Student: The target is an RNA-binding S4 domain-containing protein from the Rhizobium/Agrobacterium group: MTGEPLGEQRQRIDKWLFFARLVKSRALAQALVEGGFVSVNGQVITLPSRMIRCGDRIDLALESGDKRLVMRAPGERRGPYPEASRLYEDVSEPQARLSAFERAQRMVRPLK

The starting antibody Fv, numbered sequentially along each chain, is: VH: EVQLQQPGPVLVKPGPSVKISCKASGFTLSASRIHWVKQSHGKSLEWIGLVLPGFSYIYYNQQFKGKATLTVDTSSSTAYMDLNSLTSEDSAVYYCTRLYGPYFYLDVWGTGTTVTVSS VL: QIVLTQSPALMAASPGEKVTITCSVSSSVSSQGVHWYQQKSETSPKPWIYGASNLASGVPVRFSGSGSGTSYSLTISSMEAEDAATYYCQQRDIFRPTFGGGTKLEIK

This is the structural model for those sequences.
């Protein structure tokens, strides 16, 4: 924490999704929220300006796979991926993103 | 009149693919949210995926990822679904449908395309 | 995944009878995300009731919907021949819509 009061660690969901590199544009982030593809603490939200704060659980339906995230920090910019990934903790199930082919390959493991 | 027009019945062999069109009229496809739904005989409706045509954004039901490919051509106001590696399990009626907010119900349904997979 | 169980799967009613069709949801959902569709033979489904209790355009007032949490119902106060159809419930509370198995309603 950089000395800011804890109550000021909030950010609009649409900006946060963009800064976290979870969505490629702010317009798409707004469309996904308005379409009901984002939930905050288990509740679907529809307002792209909805304020979220550190500790909130964000469920997100993405092309790349569903995400369950915990907000860790607001963003100040859309930075490079290592910076952006620090804005959240990813608590998603790791197997949900594998293709059927990739899952089959993992079941056939070479011996050491 | 707001419509989603789909082709009539198709008969296909196991193995290849089929492409189903969904032509929108009476509304702007690029400002819409389009779902695809499968209805098998003896089974309920199953959601296949969502398209946000204005963003070329596609969200699949995991059960259909790899089976169905959703695309859109906003210049022709047409959404498409490709079904690959056809088997008898793919025999069904397929609908495109429009999602209406803020309640998120399916307010406009396509005319439906019956796909029959036989050898 | 959220499973919707409709009951009964098949029923018949005489003209004038009260009909109640139920939809049981495996986990509590918001009633705003619960919808009903009517489908007649050889036609596409139509929106019928949305947000658990709101009638879609053109739906006769003899229809009503109610429920909350895990239990929802569609009621016809006085059955008419034109009401014979299959009725599907749907939930869209989070972002993965699921449908009930349907209730086929026949006229006696």
């Amino acid at each position: 924490m950089t000395g800011e009061p804890l109550g000021e660690q909030r950010q609009r969901i649409d900006k946060w999704l963009f800064f976290a590199r979870l969505v490629k544009s702010r317009a798409l982030a707004q469309a996904l929220v308005e379409g009901g593809f984002v939930s905050v603490n288990g509740q679907v939200i529809t307002l792209p300006s909805r304020m979220i704060r550190c500790g909130d659980r964000i469920d997100l339906a993405l092309e790349s796979g569903d995400k369950r995230l915990v907000m860790r920090a607001p963003g100040e910019r859309r930075g490079p991926y290592p910076e952006a990934s620090r804005l959240y903790e990813d608590v998603s199930e790791p197997q949900a993103r594998l293709s059927a082919f990739e899952r089959a390959q993992r079941m056939v493991r070479p011996l050491k | 009149e707001v419509q989603l027009q789909q082709p009539g019945p198709v008969l296909v062999k196991p193995g290849p693919s089929v492409k189903i069109s969904c032509k929108a009229s009476g509304f702007t496809l690029s400002a819409s949210r389009i779902h695809w739904v499968k209805q098998s005989h003896g089974k309920s409706l199953e959601w296949i995926g969502l398209v946000l045509p204005g963003f070329s954004y596609i969200y699949y039901n995991q059960q259909f990822k790899g089976k169905a490919t959703l695309t859109v051509d906003t210049s022709s106001s047409t959404a498409y679904m490709d079904l690959n590696s056809l088997t008898s399990e793919d025999s069904a009626v397929y609908y495109c449908t429009r999602l209406y907010g803020p309640y998120f119900y399916l307010d406009v349904w396509g005319t439906g395309t019956t796909v029959t997979v036989s050898s | 995944q959220i499973v919707l169980t409709q009951s009964p799967a098949l029923m018949a009613a005489s003209p004038g009878e009260k009909v109640t069709i139920t939809c049981s949801v495996s986990s509590s959902v918001s009633s705003q995300g619960v919808h009903w569709y009517q489908q007649k033979s050889e036609t596409s489904p139509k929106p019928w009731i949305y947000g658990a209790s709101n009638l879609a355009s053109g739906v006769p007032v003899r229809f009503s919907g109610s429920g909350s949490g895990t239990s929802y119902s569609l009621t016809i106060s006085s059955m008419e021949a034109e009401d014979a159809a299959t009725y599907y419930c749907q939930q869209r509370d989070i972002f993965r819509p699921t449908f009930g198995g349907g209730t086929k309603l026949e006229i006696k």

Tutor: Every structure and binding outcome here is computed, not measured.

Student: Suppose someone swaps in VH L99F. Is that a predicted upgrade for binding?

Tutor: No, a large downgrade. L99 in CDR-H3 only grazes target G35, and with phenylalanine the complex cannot be modelled with confidence. There may be too little room for a rigid ring. The starting design remains the reference.

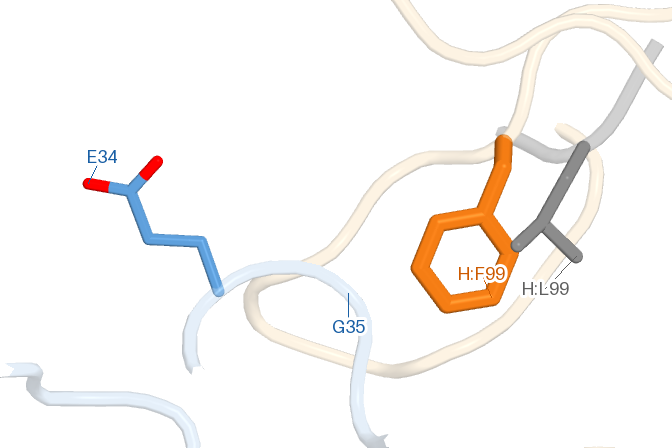
VH L99F near target E34 and G35, with the old side chain gray, the new one orange and target residues blue. The close-ups each come from a single predicted structure, whose polar contacts are dashed; a bond that most other predictions lack is treated as absent in the text.

Student: Up, down, or flat: predicted binding after VH I58A?

Tutor: Down. I58 in CDR-H2 hydrogen-bonds through its backbone to target E63, and the mutant has no reliable pose. Alanine has the same backbone, so that contact doesn't explain the loss. Perhaps isoleucine helps hold the loop in shape.

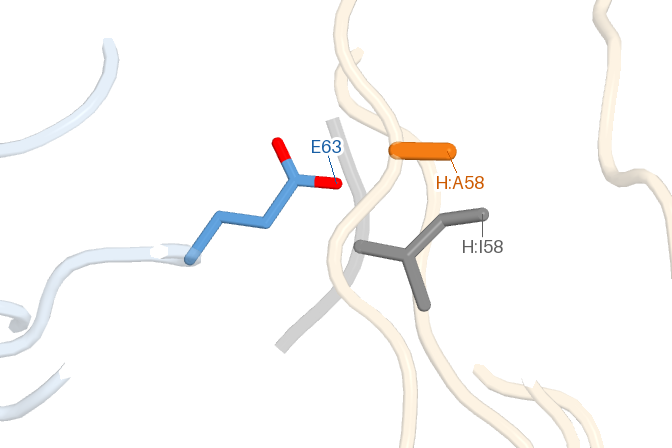
VH I58A near target E63.

Student: Tighter or looser predicted binding after VH R33V/L50V?

Tutor: Much tighter, and this becomes the reference. R33 in CDR-H1 hydrogen-bonds to the backbone of target E34 and packs against G35, which valine barely reaches. Position 50 in CDR-H2 keeps its contact with target F37. The pose shifts, bringing VH L52 and Y57 onto F37 too. Smaller side chains may let the binder settle around that ring, though neither substitution can be credited alone.

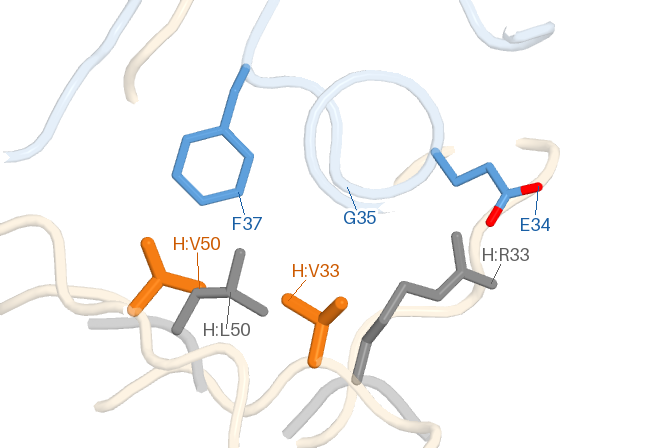
VH R33V/L50V with target E34, G35 and F37.

Student: How is VH V50I/VL F95D expected to alter the interaction?

Tutor: It is greatly diminished. In the reference, VH V50 touches target F37, while VL F95 in CDR-L3 rests on F37, L60 and A61. The mutant finds no convincing placement. A charge on that nonpolar patch is a likely cause, but this pair doesn't separate the substitutions.

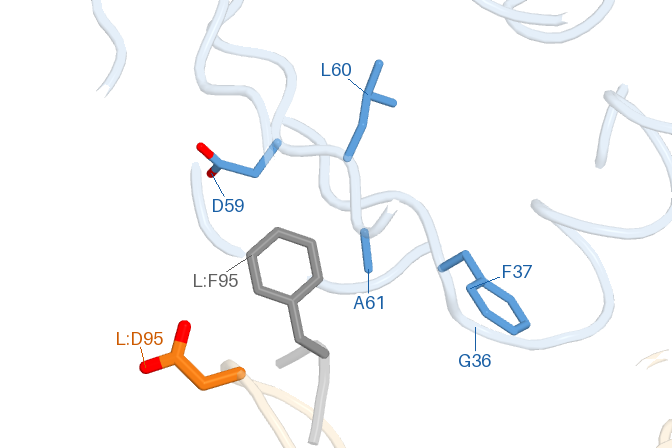
VL F95D laid onto the earlier pose, with target F37, D59, L60 and A61.

Student: Would VH S56L/Y57A be an upgrade in the predictions?

Tutor: No, a steep downgrade, with no dependable pose. VH S56 only brushes target E63, but Y57 covers L28, L32, F37, L62 and E63 and hydrogen-bonds to the E63 backbone. Alanine cannot span that largely hydrophobic surface, which probably matters, although the new leucine may contribute.

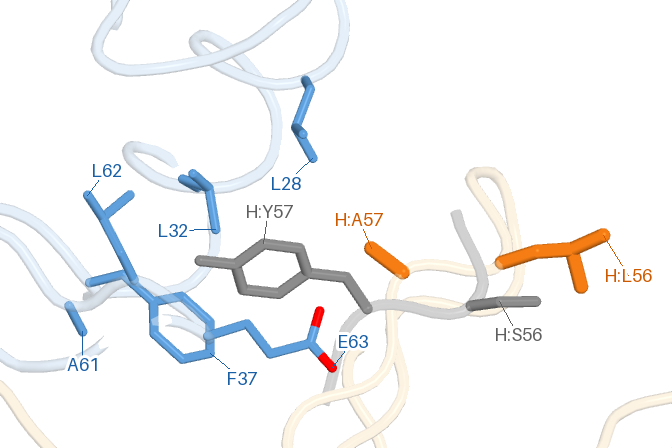
VH S56L/Y57A with target L28, L32, F37, L62 and E63.

Student: Is predicted binding up, down, or flat with VL F95D alone?

Tutor: Far down, and again the pose is uncertain. This substitution is enough without VH V50I. Aspartate removes the ring from target F37, L60 and A61, and presumably brings an unwelcome negative charge close to target D59.

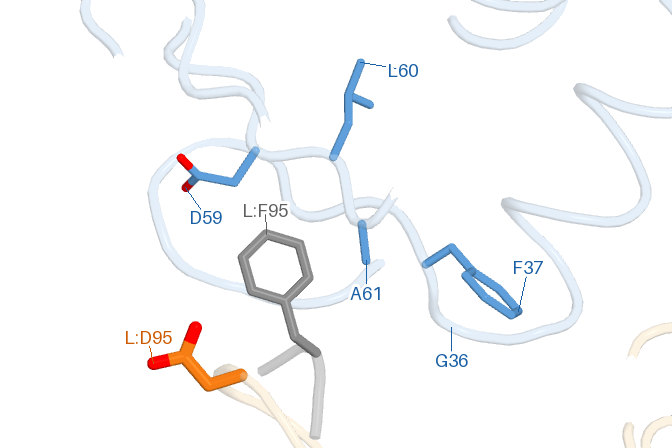
VL F95D laid onto the earlier pose, beside target F37, D59, L60 and A61.

Student: Does VH V33N/F55K look tighter or looser in the model?

Tutor: Much looser. V33 hardly touches target G35, whereas F55 in CDR-H2 lies on the target helix at A27, L28 and A31. The mutant has no trustworthy pose. Lysine seems a poor match for those nonpolar side chains, but the asparagine could share the blame.

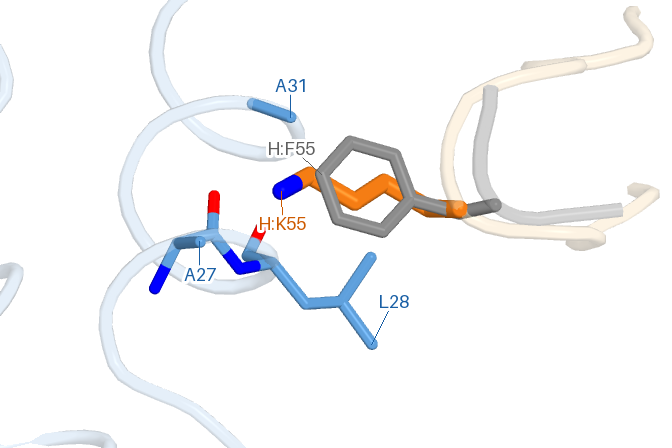
VH F55K laid onto the earlier pose, with target A27, L28 and A31.

Student: State how VH Y59G alters the predicted interaction.

Tutor: It is sharply diminished. Y59 in CDR-H2 packs against target F37, A61, L62 and D66 and hydrogen-bonds to D66, while glycine holds no lasting contact. The pose moves. VH Y57 gains a bond to the target's A61 backbone and VL I94 meets S39 and V44, but VH Y57 and VL F95 both leave F37. The tyrosine appears to anchor its neighbours as well.

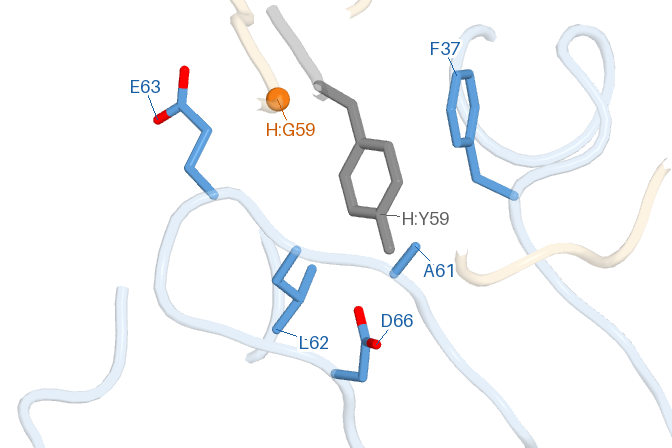
VH Y59G with target F37, A61, L62 and D66.

Student: Suppose we try VH Y57W/VL R92K. Is an upgrade expected?

Tutor: No, more of a wash. Tryptophan adds target A61 to tyrosine's packing but loses the bond to the E63 backbone. R92 in CDR-L3 bonds to the backbone of target G35 and G36, and lysine keeps only G36. VL F95 also reaches target D66. Gains and losses may cancel, and the reference stays.

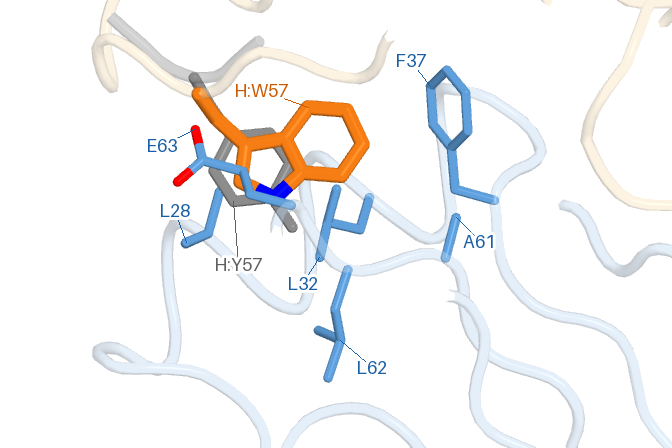
VH Y57W with target L28, L32, F37, A61, L62 and E63.

Student: Up, down, or flat for computed binding after VH L52F/Y57M?

Tutor: A long way down. In CDR-H2, F52 adds target L32 to leucine's contacts with A31 and F37. Methionine at 57 keeps L28, L32 and E63 but loses F37, L62 and the backbone bond. VH Y59 gains E63 but loses its bond to D66. A flexible chain may be a poor replacement for a broad ring, or F52 may crowd the site.

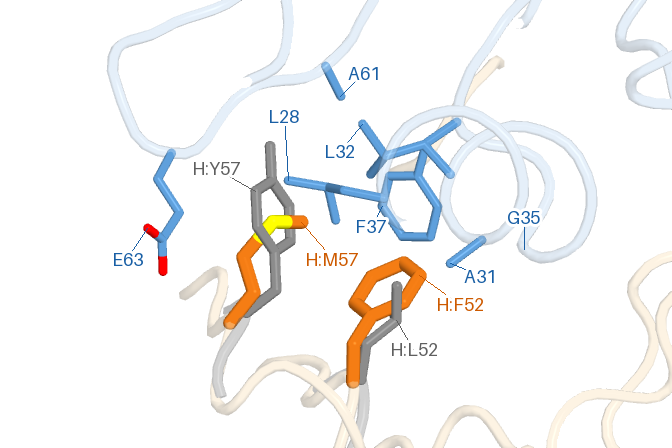
VH L52F/Y57M with target L28, A31, L32, F37 and E63.

Student: Tighter or looser predicted binding after VL R92K/D93T?

Tutor: Neither, really. Lysine again bonds to target G36 alone, position 93 skims V44 before and after, and VL F95 picks up D66. The bond to G35 seems dispensable in this combination, and the reference is unchanged.

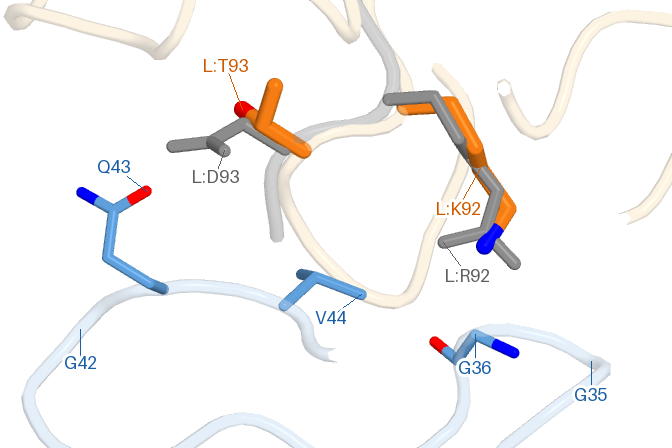
VL R92K/D93T with target G35, G36 and V44.

Student: What does VH V50L/VL I94F do to the modelled interaction?

Tutor: It leaves it about the same. VH position 50 still touches target F37. VL I94 barely meets S39 and V44, whereas phenylalanine packs on both, plus F37, V38, D59 and A61, and VL F95 gains a backbone bond to G36. However, VH Y57 and I58 lose their packing and backbone bond, respectively, with target E63, and VL D93 nears the like-charged D66. The new contacts seem to come at a price, and the pair is not kept.

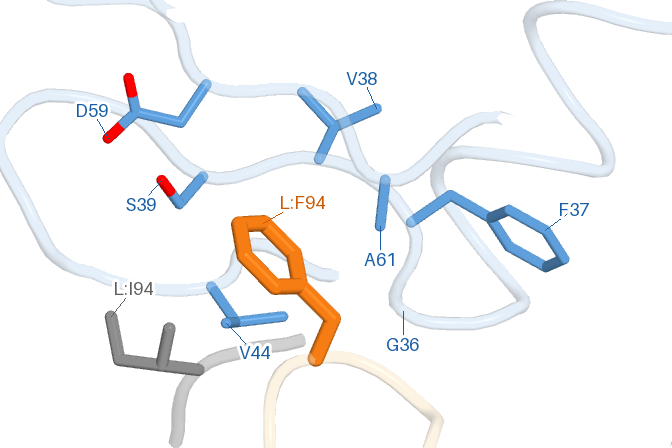
VL I94F with target F37, V38, S39, V44, D59 and A61.

Student: Would VH Y57W by itself be a predicted upgrade?

Tutor: Yes, an upgrade, and it becomes the reference. Tryptophan covers target L28, L32, F37, L62 and E63 and extends to A61. The wider ring apparently outweighs losing the E63 backbone bond and the contact of VH L52 with F37. VL R92K may have masked this gain earlier.

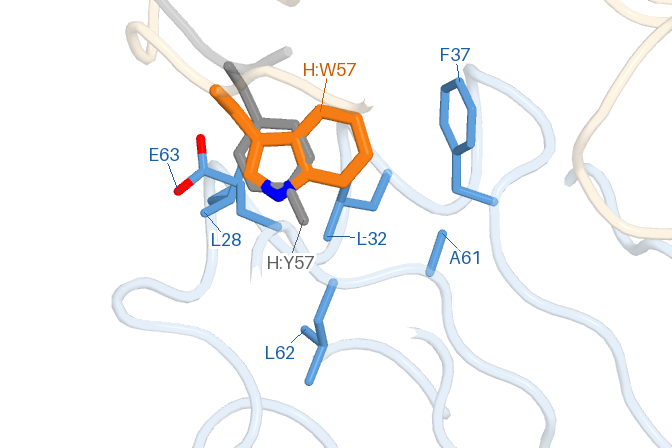
VH Y57W among target L28, L32, F37, A61, L62 and E63.

Student: Up, down, or flat: expected binding after VL R96S?

Tutor: Down. R96 in CDR-L3 forms a salt bridge with target D66, while the short, neutral serine makes no stable contact. VL I94 gains target V44, but that apparently doesn't replace the charge pair.

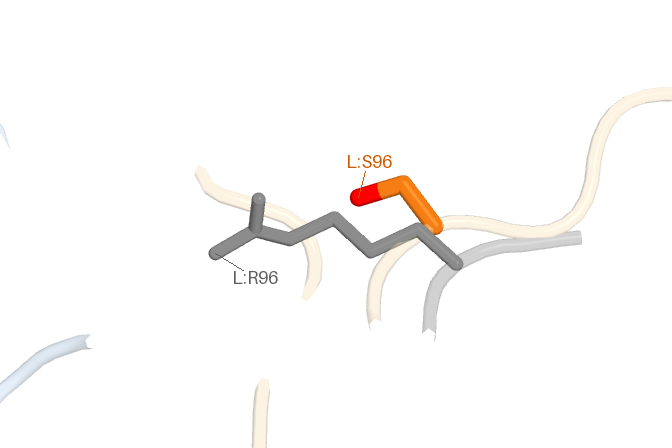
VL R96S with the old binder laid onto the new pose and no target residue close enough to draw.

Student: Is VH F104L/VL I94V predicted to bind more tightly or more loosely?

Tutor: More tightly, so both substitutions join the reference. In CDR-H3, leucine keeps phenylalanine's contacts with target G35, G36 and T46 but releases V44. VL position 94 leaves target D59 and only skims V44, which VL F95 now packs against. Trimming may make room for that ring, though the individual effects are unresolved.

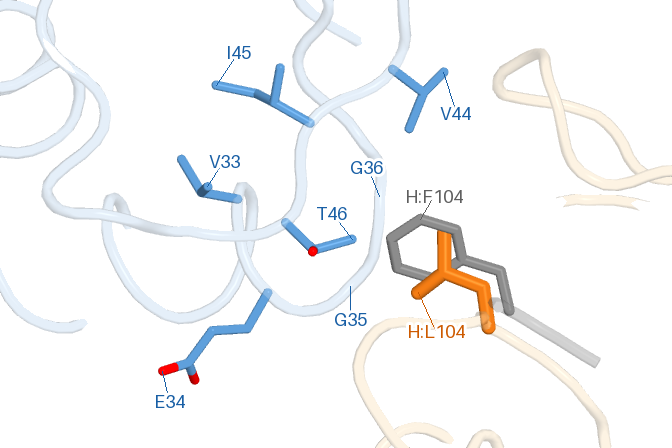
VH F104L with target G35, G36, V44 and T46.

Student: State how VH F55K/L104I changes the predicted interaction.

Tutor: It is greatly diminished. Lysine keeps only target A31, losing A27 and L28, and isoleucine trades G35, G36 and T46 for V44. The pose shifts: VH G101 bonds to target T46, but W57 loses A61 and E63, and I58 loses its backbone bond. Both mutants with F55K fare badly, suggesting that the helix prefers a hydrophobic partner, though neither isolates it.

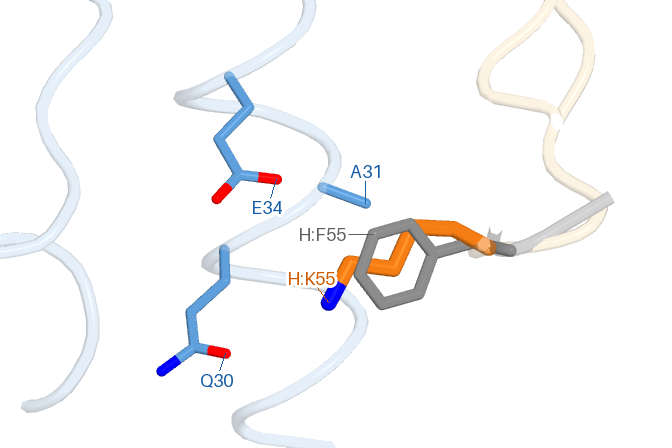
VH F55K with the old binder laid onto the new pose, near target Q30, A31 and E34.

Student: Suppose someone swaps in VH V33Q/W57Y. Is that a predicted upgrade?

Tutor: No, a downgrade. V33 has no persistent contact here, while glutamine bonds to the backbone of target A31. Tyrosine regains the E63 backbone bond and keeps L28 and L32, but loses F37 and A61. This fits the earlier preference for tryptophan, although glutamine may also cost something.

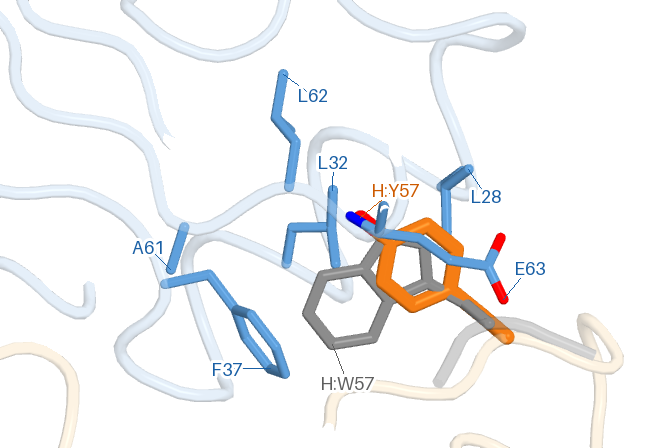
VH W57Y with target L28, L32, F37, A61 and E63.

Student: Which design comes out best overall?

Tutor: The one with VH R33V/L50V/Y57W/F104L and VL I94V. It has a confidently modelled interface and is predicted to bind far better than the start: VH: EVQLQQPGPVLVKPGPSVKISCKASGFTLSASVIHWVKQSHGKSLEWIGVVLPGFSWIYYNQQFKGKATLTVDTSSSTAYMDLNSLTSEDSAVYYCTRLYGPYLYLDVWGTGTTVTVSS VL: QIVLTQSPALMAASPGEKVTITCSVSSSVSSQGVHWYQQKSETSPKPWIYGASNLASGVPVRFSGSGSGTSYSLTISSMEAEDAATYYCQQRDVFRPTFGGGTKLEIK

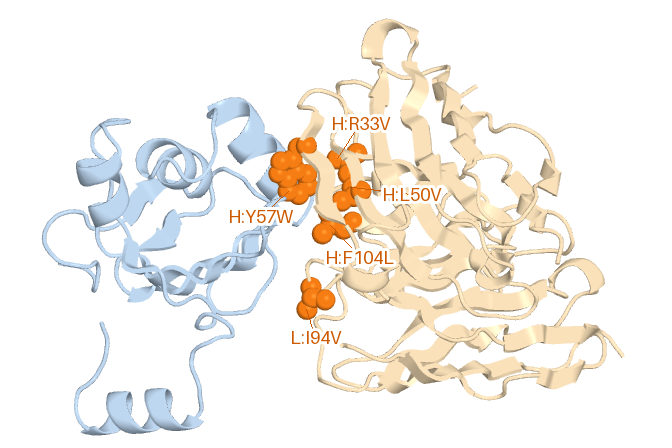
The whole final complex, with the target pale blue, the binder pale orange and side chains that differ from the start as orange spheres.

Student: What does this target want from a binder?

Tutor: The predictions favor aromatic coverage of target F37 and its neighbours: tryptophan at VH 57, tyrosine at VH 59, which also bonds to target D66, and phenylalanine at VL 95. Phenylalanine at VH 55 appears to suit the nonpolar helix face. They also favor isoleucine at VH 58, arginine at VL 96 for the acidic D66, and a donor at VL 92 for the target's G36 backbone.

Around that core, modest aliphatic side chains do well: valine at VH 33, VH 50 and VL 94, and leucine at VH 104, though these gains come in pairs. Avoid a ring at VH 99, charge on the hydrophobic patches and stripping away the central aromatics. An added hydrogen bond or broader contact does not by itself promise better predicted binding.